Biochemist: The target is a DUF6876 domain-containing protein from Bacteroidota: MRNANHYFGSHNGSENFYCHKPSLILYTDGVKELAEGCSAYWLIDLIISHQCHRDINLERFQVWDLKRVQDNVFTILATDGNHNEVTSQEIPFSDFPYDLATVWLVDGCLMLPSEY

The starting nanobody, numbered sequentially like the target, is: QVQLVESGGGLVQAGGSLRLSCAASGSISSIIVMGWYRQAPGKQRELVAAIFVNGFTYYADSVKGRFTISRGNAKNTVYLQMNSLSVEDTAVYYCAADLRGGGFVRLKEEEFDYWGQGTQVTVSS

The predicted pose of the binder on its target:
């Protein structure tokens, strides 16, 4: 089981913060490197798109887990950090190279758990 | 143009608390991040805390858990609540702001164009 966070886990903080201009959602150096290294800006965009739903946007701490189910089929699960599901979605196709990835959204900033 | 005015500095005993305020005026809708820096005698100015327009906050490791940055309801005032102060926190504290621009924000002194005049915080043992 290959976890993307192990490969990008050297990020223990962030020197730069990148802004998704329409949403004003920020992301860290670690998230940027994961997105670029895995051709996974789609994951960033997916998480941001869910913030248009008020019940999701009101959760100040969100854990987004991407998990491979089989071959190129994935699921993504968002929880509130207390193991309560906020949303989930099947991803019928992705070429994401790892089996697992976790990104946190903390008060409007996407970060790797190691950067918290 | 943005003008920043700090207040709330003073003398406090170790273990005590102090709350700094920074009032912003001018083109405040353009501000993407406001922060607090501090400079102790003989040392370089260092970042203490920052608050982004979307509410995200960042803290230097040396102050995590003790200091809290927040924004007032009108969003023209930023506060720094400083608890459990020690003599190592003695410094001049500066408010700084950066406006919308570029594709990212770097929390470095040279990236902030607007600065207050500073307020002295002195922690006695």
């Amino acid at each position: 089981m290959r976890n993307a966070n192990h490969y990008f886990g050297s990020h223990n903080g962030s020197e730069n913060f990148y802004c998704h201009k329409p949403s004003l959602i920020l992301y860290t150096d670690g998230v940027k490197e994961l997105a670029e290294g895995c051709s996974a800006y789609w994951l960033i965009d997916l998480i941001i798109s869910h913030q248009c739903h008020r019940d999701i946007n009101l959760e100040r701490f969100q854990v987004w887990d991407l998990k491979r189910v089989q071959d190129n089929v994935f699921t993504i699960l968002a929880t509130d950090g207390n193991h309560n599901e906020v949303t989930s979605q099947e991803i019928p196709f992705s070429d994401f190279p790892y089996d697992l990835a976790t990104v946190w959204l903390v008060d409007g900033c996407l970060m790797l758990p190691s950067e918290y | 143009q943005v003008q920043l005015v700090e207040s709330g500095g003073g003398l406090v005993q170790a273990g005590g608390s102090l709350r700094l305020s920074c009032a912003a005026s001018g083109s405040i809708s353009s501000i993407i991040v406001m922060g607090w820096y501090r400079q102790a005698p003989g040392k370089q100015r260092e970042l203490v805390a920052a608050i982004f327009v979307n509410g995200f906050t960042y803290y230097a490791d040396s102050v995590k858990g003790r200091f809290t940055i927040s924004r007032g309801n009108a969003k023209n005032t930023v506060y720094l609540q400083m608890n459990s102060l020690s003599v190592e926190d003695t410094a001049v504290y500066y408010c700084a702001a950066d406006l919308r621009g570029g594709g990212f924000v770097r929390l470095k002194e040279e990236e902030f164009d607007y600065w207050g005049q500073g307020t002295q915080v002195t922690v006695s043992s």

Structural biologist: All the complexes here are computed models, and the outcomes are predictions rather than measurements.

Biochemist: The first candidate is G103E, in CDR3, where the glycine only grazes the target's Tyr18 and Cys19. How does it fare?

Structural biologist: It ranks better than the start and becomes the reference, the design we build on and compare against. The glutamate grazes the same residues, so its own contacts don't explain the gain. Elsewhere, binder Leu107 picks up a backbone hydrogen bond with target Glu15.

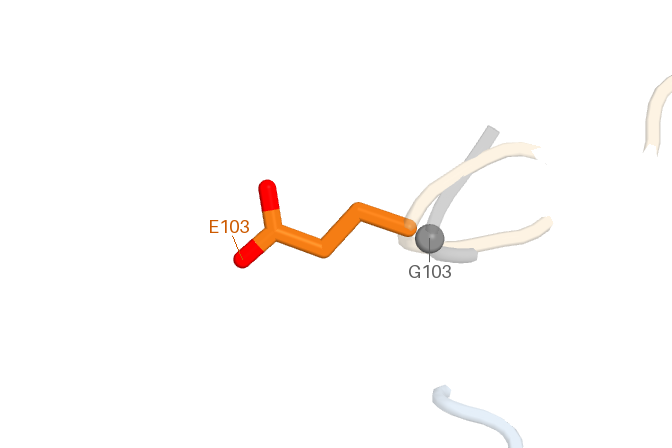
G103E, with the old side chain gray and the new one orange; target residues, blue in close-ups, are too distant to appear here. Only one of the repeated predictions is pictured each time, with dashes for its possible hydrogen bonds; some don't hold up in repeat predictions, and the text doesn't count them.

Biochemist: What about F56L+L107V? In CDR2, Phe56 rests against target Phe17, Leu26, Asp107, Cys109 and Met111. Binder Leu107 touches Phe17 besides bonding to Glu15.

Structural biologist: That scores far below the reference, and no reliable binding pose emerges. Both side chains shrink, perhaps leaving a largely hydrophobic patch poorly covered, but I can't separate their effects.

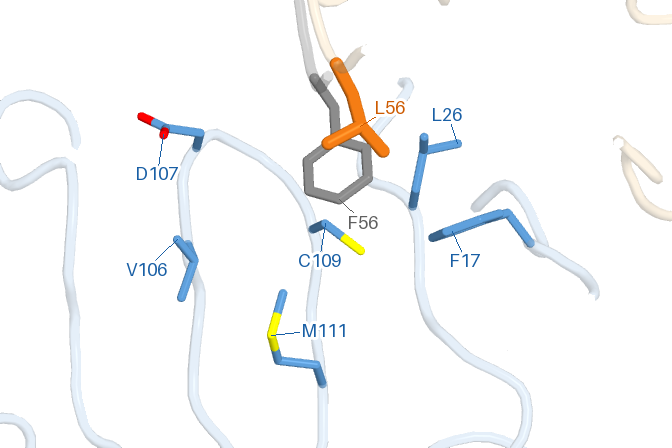
F56L beside target Phe17, Leu26, Cys109 and Met111.

Biochemist: And N54V+F56L? Binder Asn54 touches target Leu26 and hydrogen-bonds to the backbone of Leu24 and Gly108.

Structural biologist: It ranks far worse, with the nanobody's placement uncertain. Valine's side chain can't make those hydrogen bonds, and the ring at 56 is missing again. Either loss could be responsible.

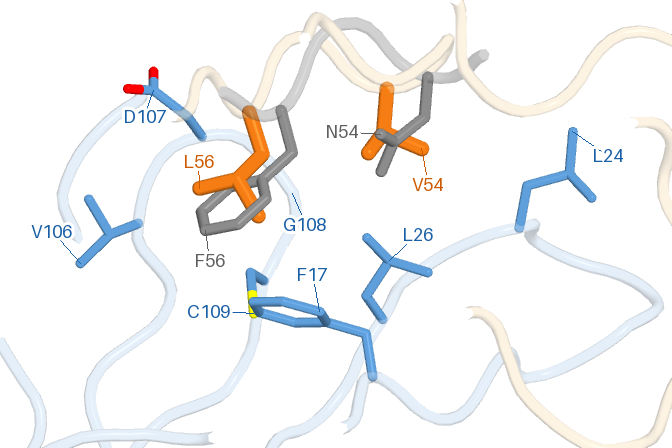
N54V+F56L with target Phe17, Leu24, Leu26 and Gly108.

Biochemist: Next is N54R+R100I. It replaces that same asparagine, along with a CDR3 arginine that has no lasting contact with the target.

Structural biologist: This pair scores above the reference and is carried forward with G103E. Arg54 hydrogen-bonds to target Asn57 and the backbone of Ser23, while lying against Leu24, Ile25 and Gly108. Binder Ile100 and Val53 both gain contact with Leu24. Arginine's reach and a more hydrophobic setting for that leucine could each help.

Backbone hydrogen bonds also form from binder Phe56 to target Asp107 and from binder Glu103 to target Cys19. In exchange, the binder's Phe56 leaves Leu26, its Tyr58 leaves Phe17, and its Leu107 loses the bond to Glu15.

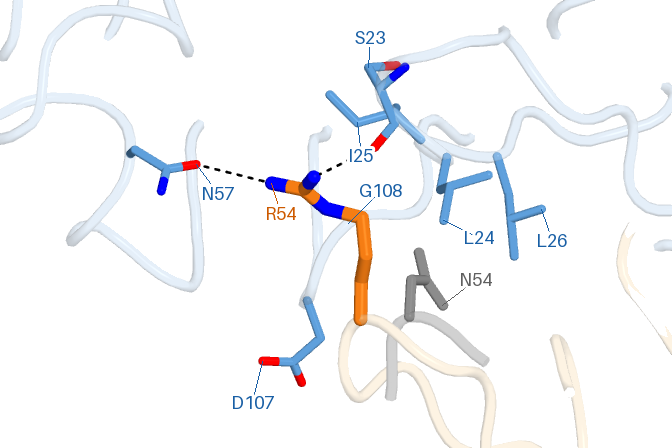
N54R among target Ser23, Leu24, Ile25, Asn57 and Gly108.

Biochemist: How about G55R+F56V? Binder Gly55 just brushes target Asp107, while Phe56 now covers that residue, Phe17, Cys109 and Met111.

Structural biologist: It is predicted to be very harmful, and there is no trustworthy pose to inspect. Valine may be too small to stand in for the ring, or the loop may need glycine's flexibility at 55.

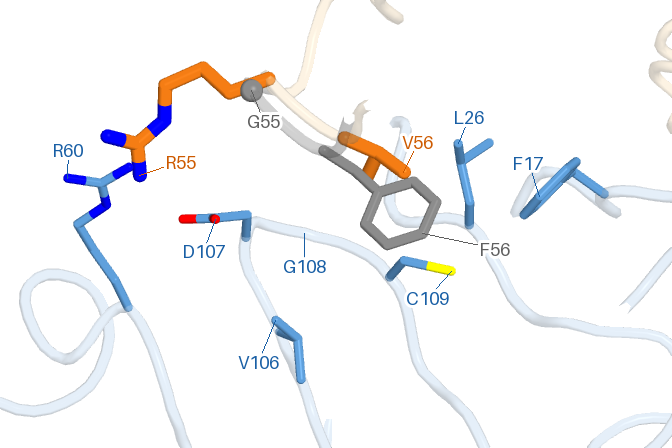
G55R+F56V near target Phe17, Arg60, Asp107 and Cys109.

Biochemist: In CDR3, Phe104 lies against target Asn16 and Tyr18, and Arg106 hydrogen-bonds to Asn16. What does F104I+R106L do?

Structural biologist: It ranks about level, so the reference stays. Ile104 keeps only Tyr18, and Leu106 touches Asn16 without the hydrogen bond. Binder Ile32 reaches target Leu24 and binder Glu103 bonds to target Tyr27, while binder Gly102 loses its backbone bond to target Lys21. The gains and losses may cancel.

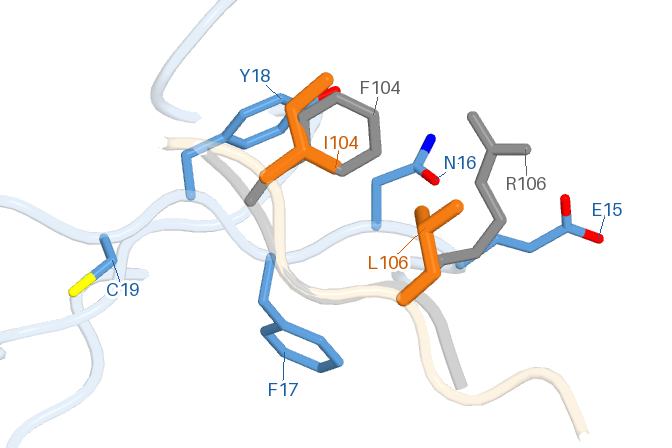
F104I+R106L alongside target Asn16, Phe17 and Tyr18.

Biochemist: Take V53L+R54K. Binder Val53 sits on target Leu24, and Arg54 has its bonds to target Ser23 and Asn57.

Structural biologist: That candidate ranks worse. Lys54 still lies against the target's Leu24, Ile25 and Gly108 but makes neither hydrogen bond, and Leu53 hardly meets Leu24. Positive charge alone may not replace arginine's branched set of hydrogen-bond donors, though the poorer fit at 53 could matter too.

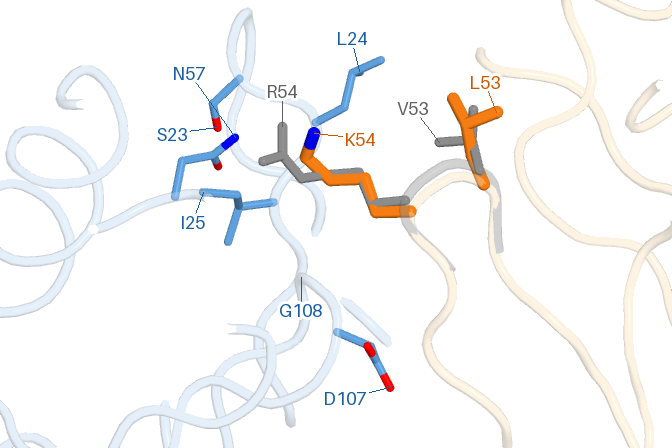
V53L+R54K with target Ser23, Leu24, Ile25 and Asn57.

Biochemist: What of R54P+K108A, which changes that arginine and a binder lysine with no persistent partner in the reference?

Structural biologist: It scores below the reference. Pro54 touches target Leu26 and Gly108 but can't donate hydrogen bonds, and binder Ala108 finds no stable contact. The binder's Val53 and Ile100 both leave target Leu24, with Ile100 moving onto Lys21, and its Gly101 loses a backbone bond to Lys21. I suspect the proline, although it isn't tested alone.

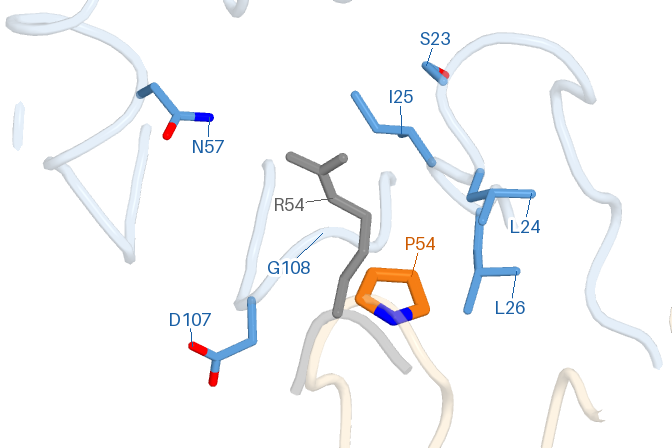
R54P amid target Ser23, Leu24, Leu26, Asn57 and Gly108.

Biochemist: And L107Y? That binder leucine leans on target Phe17.

Structural biologist: The swap is predicted to be harmful. Tyrosine still meets Phe17, but binder Phe104 and Arg106 both lose hold of target Asn16. The bulkier ring may displace the neighbouring stretch of CDR3.

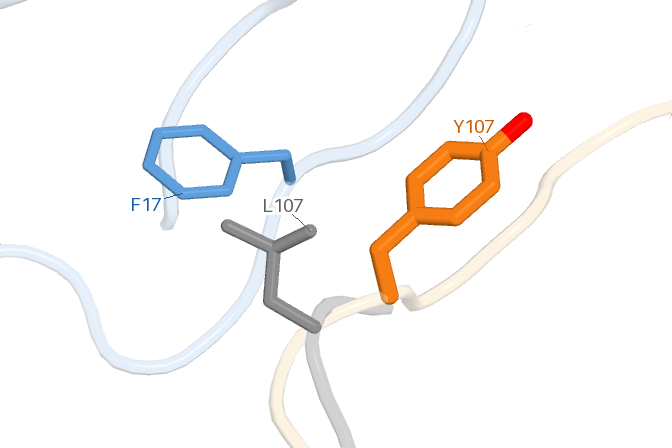
L107Y beside target Phe17, with the old binder overlaid on the new pose.

Biochemist: Over in CDR1, Ser30 makes no consistent target contact. What happens with S30N?

Structural biologist: It is predicted to be harmless, but with no clear gain it isn't kept. Asn30 doesn't engage the target either, as would suit a position outside the interface, although binder Ile100 adds a contact with target Lys21.

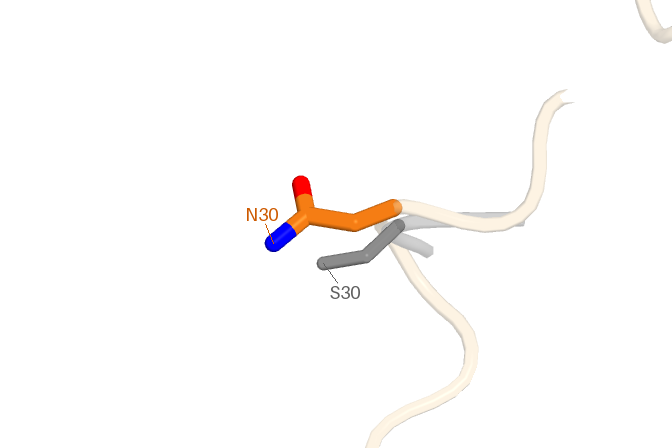
S30N, with no target residue near enough to be shown.

Biochemist: What about F104V alone, at the binder position facing target Asn16 and Tyr18?

Structural biologist: It ranks better and joins the reference. Valine keeps both contacts, and binder Ile32 settles against target Leu24. The ring seems dispensable here, and a compact side chain may let the binder seat better. Isoleucine brings no such gain, but its effect is mixed with that of R106L.

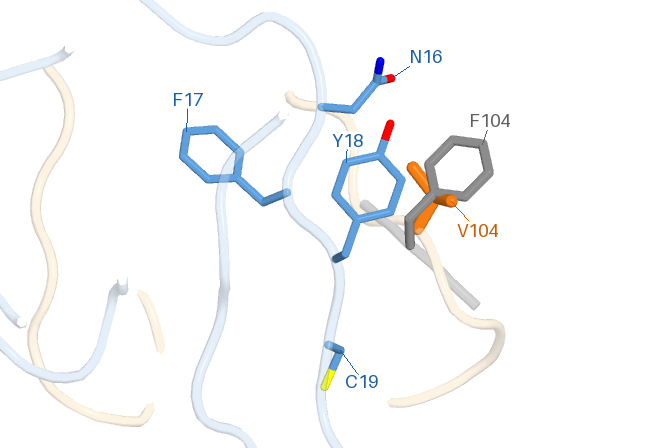
F104V with target Asn16, Phe17, Tyr18 and Cys19.

Biochemist: Now F56I+L107V. Binder Phe56 still covers target Phe17, Asp107, Cys109 and Met111, while Leu107 only skims Phe17.

Structural biologist: It ranks far worse, and the model can't place the nanobody with confidence. Leucine, valine and isoleucine at 56 all accompany this result, which suggests the patch needs a broad aromatic face. Each comes with a second swap, so that remains an inference.

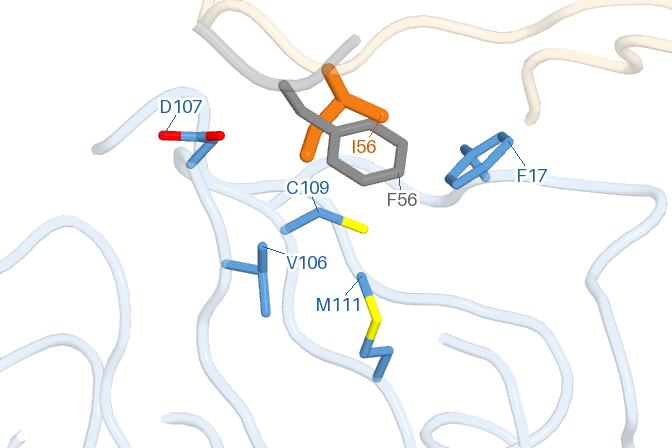
F56I facing target Phe17, Val106, Asp107, Cys109 and Met111.

Biochemist: How does G101R+E103D do? Both binder residues hydrogen-bond through their backbones, Gly101 to target Lys21 and Glu103 to target Cys19.

Structural biologist: It scores about the same and isn't adopted. Both bonds survive, plausibly because they don't rely on the side chains. Asp103 adds a salt bridge to Lys21 without evident benefit, perhaps because pairing the charges costs them contact with water.

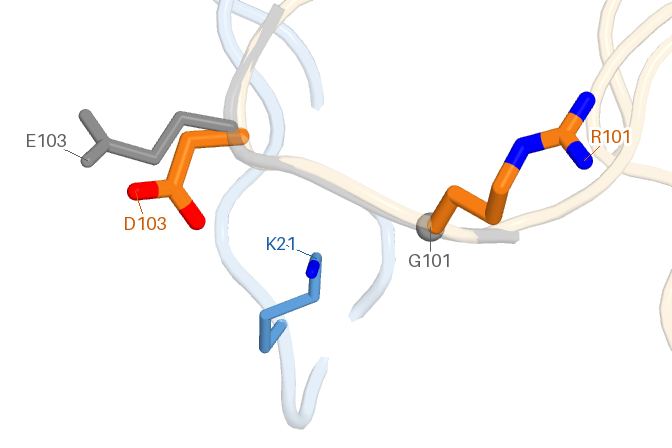
G101R+E103D near target Lys21.

Biochemist: And V104M+L107F? Binder Val104 contacts target Asn16 and Tyr18, and Leu107 has that glancing contact with Phe17.

Structural biologist: The pair scores far below the reference. Met104 keeps both partners and Phe107 rests on Phe17, but binder Phe52 loses Phe17 and binder Ile32 loses target Leu24. A ring at 107 may disturb nearby packing, as tyrosine seems to, and the longer methionine may undo valine's advantage.

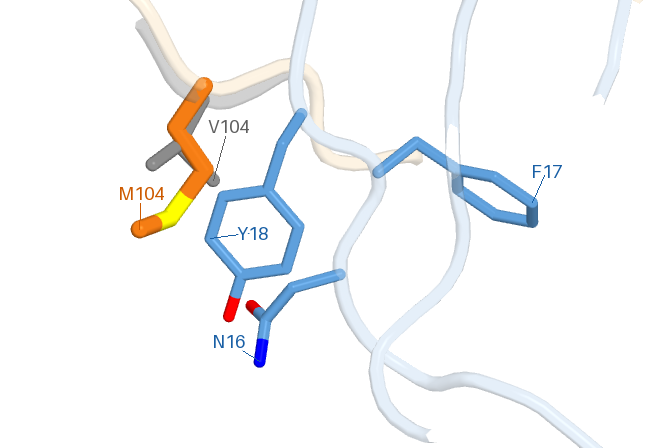
V104M against target Asn16, Phe17 and Tyr18.

Biochemist: What about I32L, where the CDR1 isoleucine touches target Leu24?

Structural biologist: Its rank is essentially unchanged, and the reference stands. Leu32 leaves Leu24 and only brushes target Cys19. Target Phe17 loses binder Phe52 but gains binder Tyr58 and Val105, which may compensate.

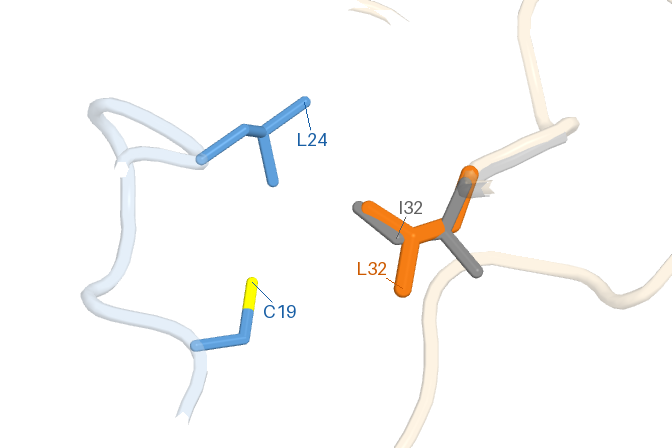
I32L with target Cys19 and Leu24.

Biochemist: Which design comes out best overall?

Structural biologist: The one carrying G103E+N54R+R100I+F104V. It ranks far better than the start, and its interface is predicted with confidence. Its sequence is: QVQLVESGGGLVQAGGSLRLSCAASGSISSIIVMGWYRQAPGKQRELVAAIFVRGFTYYADSVKGRFTISRGNAKNTVYLQMNSLSVEDTAVYYCAADLIGGEVVRLKEEEFDYWGQGTQVTVSS

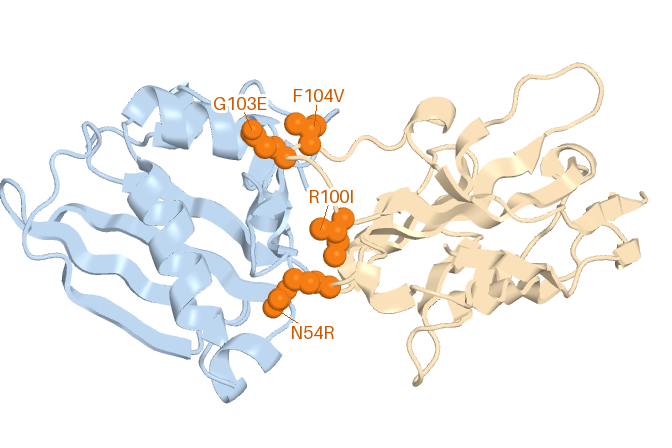
The final complex, with the target pale blue, the binder pale orange and side chains that differ from the start as orange spheres.

Biochemist: So what does this target want from a binder?

Structural biologist: The predictions favor an aromatic CDR2, with Phe56 over the target's Phe17, Cys109 and Met111. Binder Phe52, never varied, sits alongside on Phe17 and Leu26. They also favor a long hydrogen-bond donor, arginine, at binder position 54 to reach target Ser23 and Asn57, and aliphatic side chains at 53 and 100 around target Leu24. These preferences rest on paired swaps.

CDR3 holds on largely through its backbone, with Gly101 and Gly102 bonding to target Lys21, Glu103 to Cys19 and Val105 to Phe17, while Arg106 adds a hydrogen bond to Asn16. In that loop, glutamate ranks better than glycine at 103, and compact valine better than phenylalanine at 104.

The predictions argue against trading the ring at binder position 56 for an aliphatic side chain, giving up the hydrogen bonds at 54, or placing an aromatic ring at 107.